Q: What are the target and the starting binder?

A: The target is a DUF306 domain-containing protein from Weeksellaceae: MKKLFYITSIGILAAVSSCTSTANLGNVSKIGTQQPTLSNTRWEVMDNLQTNAKPYISFDPEKGMSGNAGCNKIFSQDIIIQSKQGDFSIKQIGSTRMACPSMDMKIEGNFIKILESADKYVVVKNTLELYKGNMLLMKFQKAN

The binder is a nanobody, numbered sequentially along its chain: EVQLVESGGGLVQAGGSLRLSCVASGIELGDYPMAWYRQPPGNERDWVATIGFFIISYADSVKGRFTVSRDNAKNTLYLQMNSLEPEDTATYYCWDGNHDIWGQGTLVTVSS

All structures and binding changes here are computed, not measured.

Q: Where does the nanobody sit?

A: Against a target helix spanning K106 to S117 and strands carrying V45, K132 and M135 to K139. All three binder CDR loops make contact.

Q: What does the first mutant, with binder edits T50I and F54Y in CDR2, do? T50 grazes target M135 and L136, while F54 rests against target V45, I107, N110, F111, I114 and M138.

A: Predicted binding is weaker, with no reliable pose. A hydroxyl may be unwelcome in that greasy pocket, though either edit could be responsible.

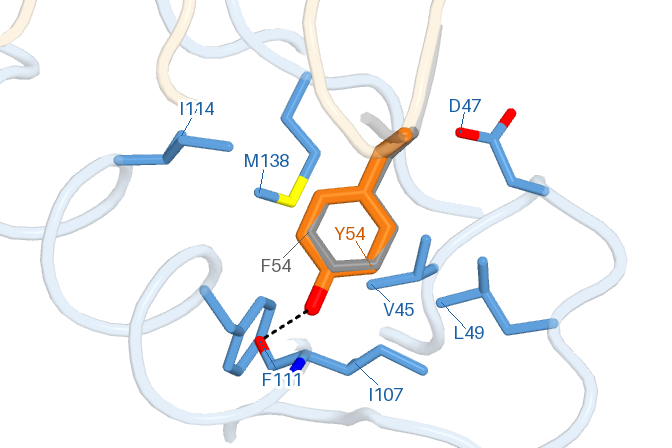
F54Y near target V45, F111 and M138, with the old side chain gray, the new one orange and the target blue. The close-ups each come from a single predicted structure, whose polar contacts are dashed; some don't hold up in repeat predictions, and the text doesn't count them.

Q: And I55S? This CDR2 isoleucine lies against target L136, M138 and K139.

A: It comes out behind in the prediction, and its placement is uncertain. Serine probably covers too little of the nonpolar strand surface.

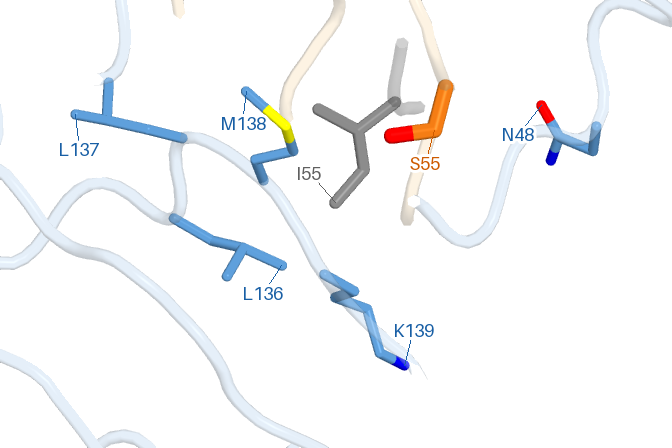
I55S beside target L136, M138 and K139.

Q: What about Y32R, I55V and G97N? In CDR1, Y32 touches target K113 and I114 and hydrogen-bonds to S117. I55 covers the strand, and CDR3's G97 backbone bonds to target K132.

A: Together they are expected to reduce affinity. Without a dependable pose, the contacts cannot single out a cause.

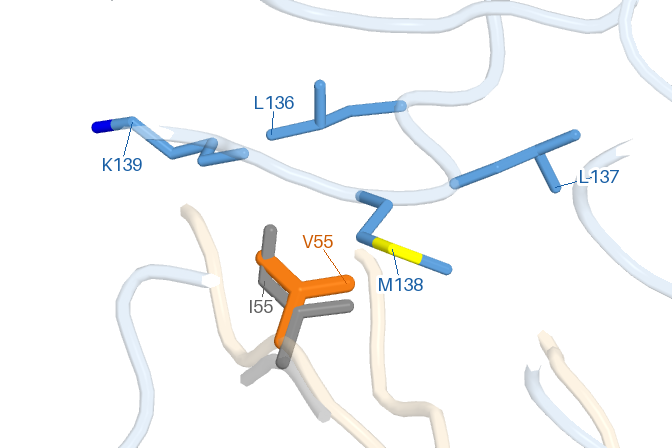
I55V with target L136 to K139.

Q: D31, in CDR1, forms a salt bridge with target K106. How does D31Y fare?

A: It is predicted to be deleterious. The pose is unresolved, but losing the charge pair is a plausible reason.

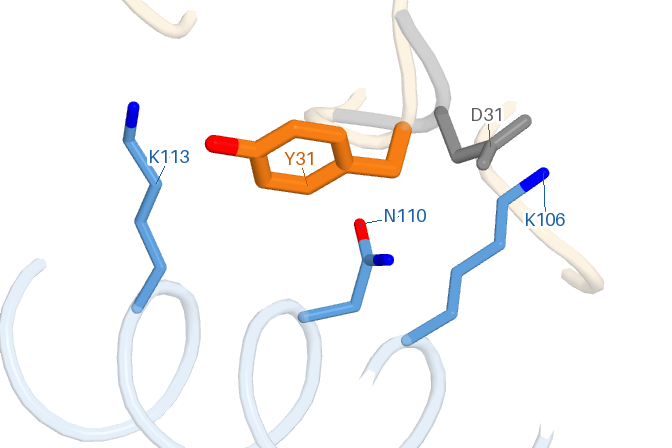
D31Y, overlaid on the earlier pose, near target K106, N110 and K113.

Q: Suppose Y32N and I55T replace the ring on the target helix and the isoleucine on the strand?

A: Predicted binding is much weaker, with no trustworthy arrangement. Both edits remove nonpolar surface, which may add up.

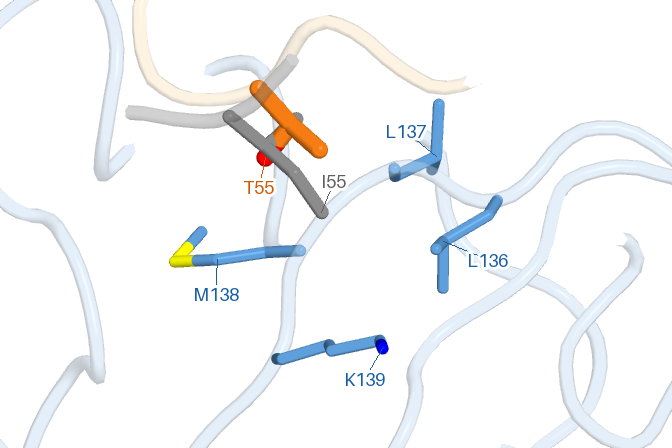
I55T alongside target L136, M138 and K139.

Q: What does F54L do in the pocket around target V45, F111 and M138?

A: It is predicted to diminish binding sharply, and the model cannot place it confidently. Greasiness alone seems insufficient; the pocket probably needs phenylalanine's size and shape.

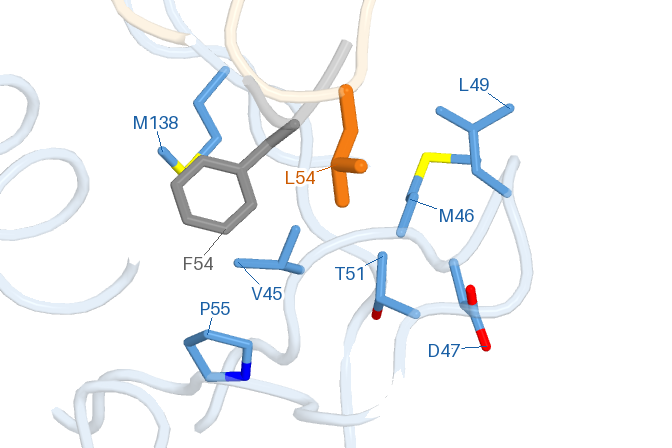
F54L near target V45, L49 and M138.

Q: And A35M with F53Y? A35 in CDR1 has no steady contact, while F53 in CDR2 leans on target K106, I107 and N110.

A: This mutant falls far behind in the prediction and has no clear pose. The added bulk or hydroxyl could be at fault.

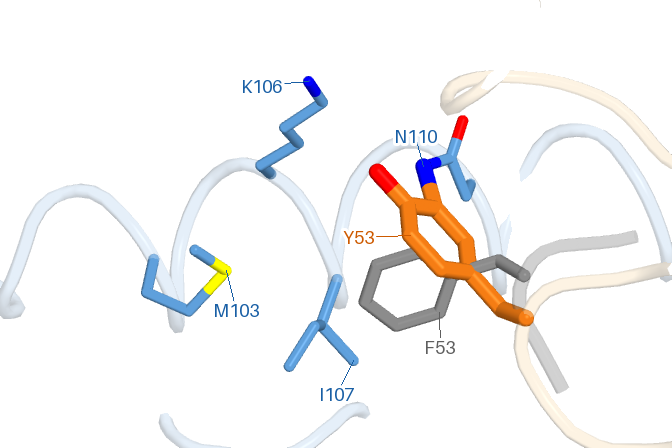
F53Y with target M103, K106, I107 and N110.

Q: How about A35F and T50M, at the noncontacting alanine and the threonine skimming target M135 and L136?

A: The pair is predicted to be neutral. F35 reaches target M135 and M50 reaches L137, but the pose shifts and binder P33 loses both. The gains and losses may cancel.

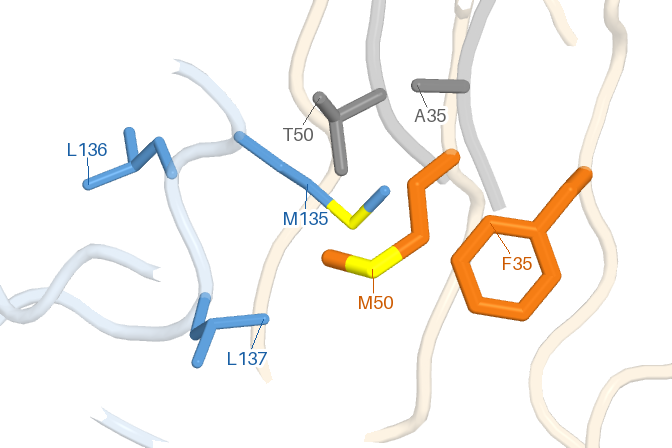
T50M and A35F by target M135, L136 and L137.

Q: P33 itself, in CDR1, sits against target I114, M135 and L137. What happens with P33T?

A: Predicted binding is stronger, making this the running best. In a shifted pose, the backbones of T33 and D31 hydrogen-bond to target N110. Unlike proline, threonine has a backbone NH to donate, which may explain the gain.

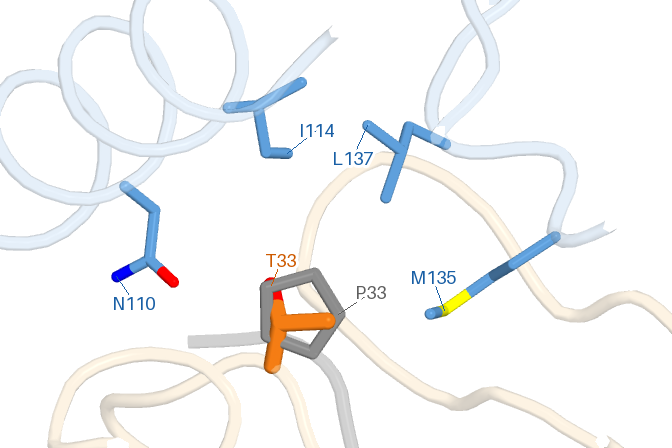
P33T among target N110, I114, M135 and L137.

Q: On that design, G97 only brushes target K113. What does G97L bring?

A: It is expected to enhance affinity greatly and becomes the running best. Leucine meets target S117, probably filling space beside the helix that glycine leaves empty.

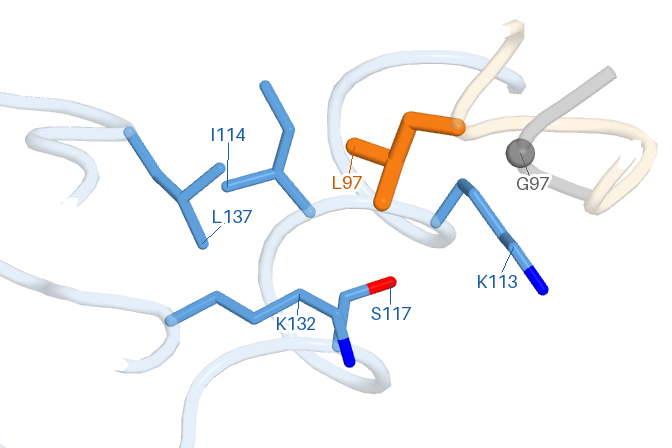
G97L near target K113, S117 and K132.

Q: What about D31E with Y32W? D31 holds target K106 and N110, while Y32 now just skims N110.

A: The combination is predicted to be strongly deleterious. W32 contacts target G109 and N110, but E31 loses the salt bridge and hydrogen bond. Aspartate's shorter reach may fit better, though tryptophan could share the blame.

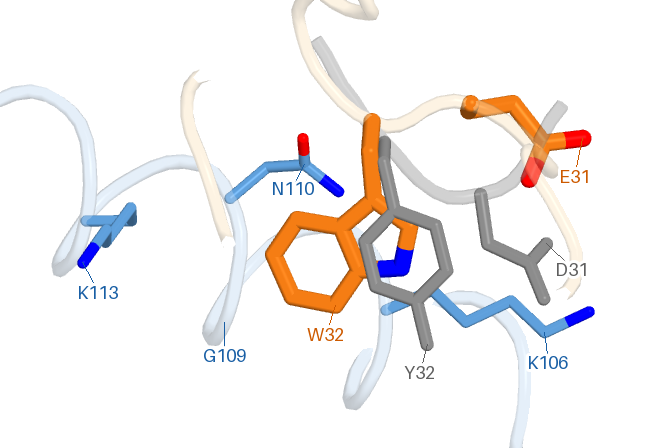
D31E and Y32W with target K106, G109 and N110.

Q: And Y32R, I56P and N98R? Y32 grazes target N110, I56 in CDR2 has no steady partner, and N98 in CDR3 touches target K113.

A: Predicted binding is far weaker. The new residues make only glancing contacts, and the D31 salt bridge and T33 hydrogen bond disappear. Arginines may be repelled by the helix's lysines.

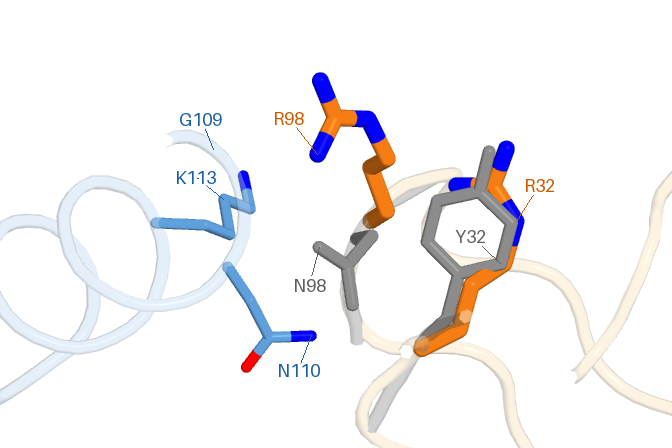
N98R and Y32R near target G109, N110 and K113.

Q: S57, in CDR2, touches target L136 and hydrogen-bonds to its backbone. Does S57A matter?

A: Predicted binding is about unchanged, so the running best stays. Alanine contacts target N24 and L136, while binder T50 takes over the backbone bond, perhaps compensating.

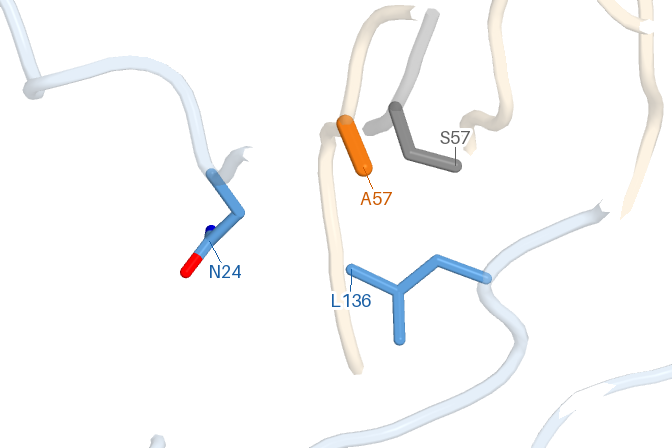
S57A between target N24 and L136.

Q: What does Y32R do alone, given tyrosine's light contact with target N110?

A: It comes out far behind in the prediction. Arginine also only grazes N110, but T33 loses its bond there. Tyrosine may support the loop's shape, or the positive charge may be unsuitable.

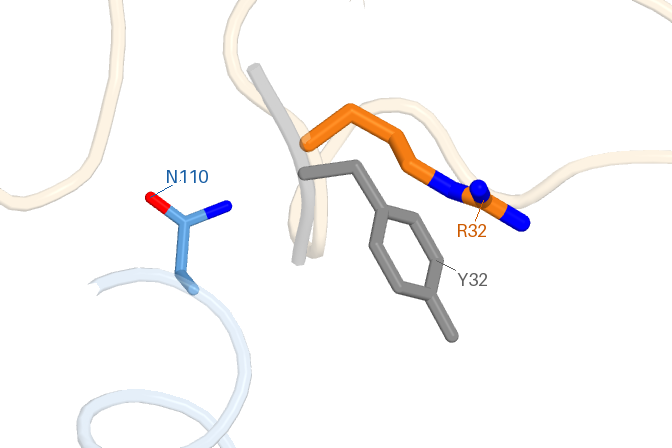
Y32R beside target N110.

Q: What if E28N, S57A and N98Q come together? E28 in CDR1 brushes target K106, S57 bonds to L136, and N98 touches K113.

A: They are predicted to boost binding, and all carry into the running best. The pose shifts: N28 has no steady contact, A57 stays on target L136, and Q98 stays on K113. Since S57A alone is predicted neutral, the others probably contribute, but the contacts do not show how.

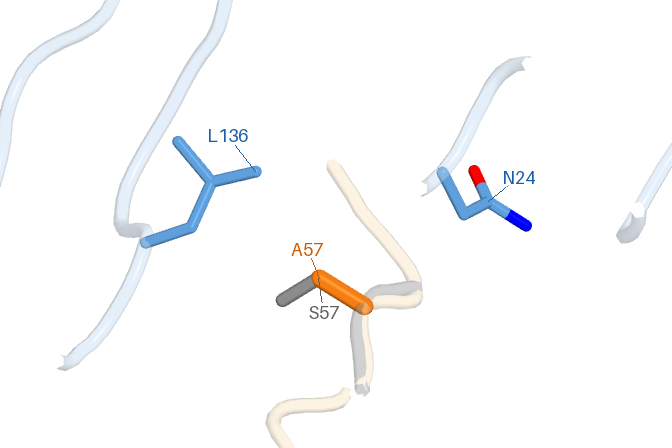
S57A with target N24 and L136.

Q: And Y58V with L97A? Y58 in CDR2 skims target N24, and L97 now rests on target K113.

A: They are expected to reduce affinity substantially. V58 gains target A23 and a backbone bond with N24, but A97 hardly reaches K113. Given G97L, lost bulk at 97 is the likelier cause.

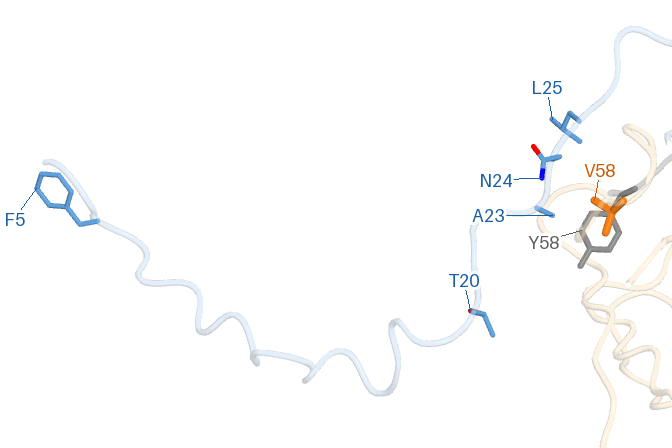
Y58V near target A23, N24 and L25.

Q: How do T50L and G52N fare? T50 touches target M135 and bonds to the L136 backbone; G52 in CDR2 has no steady contact.

A: This mutant comes out ahead in the prediction and becomes the running best. With the pose shifted, L50 covers target M135 and L137, while N52 touches I114 and hydrogen-bonds to the L137 backbone. The backbone bond to target N110 now comes from F53 instead of D31 and T33. Nonpolar cover plus a strand hydrogen bond may explain the gain, though neither edit is isolated.

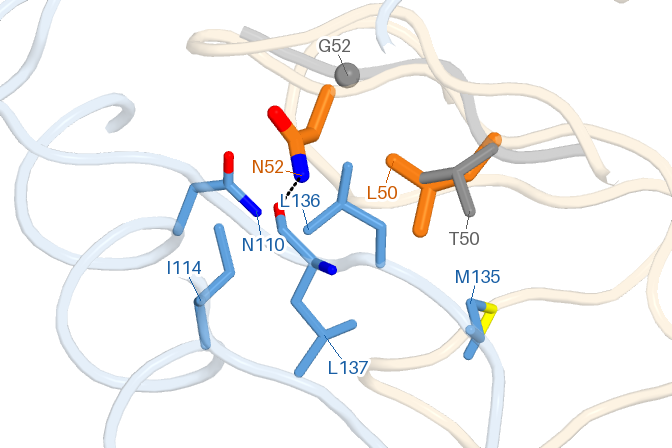
T50L and G52N with target I114, M135 and L137.

Q: Which design is best overall?

A: That one, carrying E28N, P33T, T50L, G52N, S57A, G97L and N98Q. Its interface is confidently modelled, and predicted binding is far stronger than at the start: EVQLVESGGGLVQAGGSLRLSCVASGINLGDYTMAWYRQPPGNERDWVALINFFIIAYADSVKGRFTVSRDNAKNTLYLQMNSLEPEDTATYYCWDLQHDIWGQGTLVTVSS

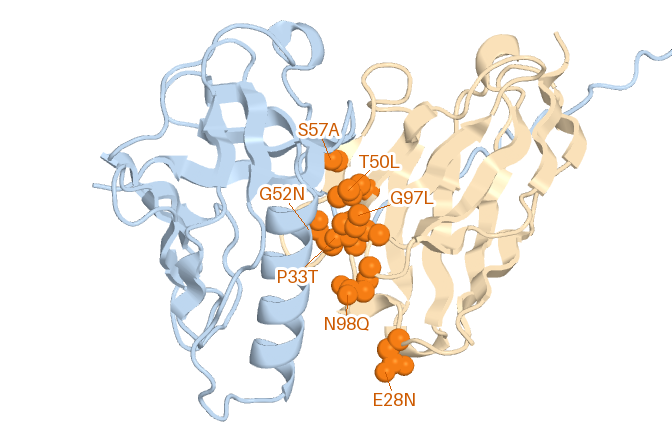
The final complex, with the target pale blue, the binder pale orange and changed side chains as orange spheres.

Q: What does this target want from a binder?

A: The predictions favor a nonpolar CDR2 core: F54 in the pocket around target V45, F111 and M138, F53 against the helix, and I55 and L50 over the strand. They also favor leucine's bulk at binder position 97, beside target K113 and S117. Around these sit polar anchors: D31 paired with target K106, T33 bonding to N110, and N52 bonding to the L137 backbone. Support for L50, N52 and F53 comes only from combined edits and contacts.

The predictions argue against leucine at binder position 54, serine at 55, arginine at 32 and giving up aspartate at 31. Less certainly, they discourage shrinking L97 or adding hydroxyls to the two phenylalanines.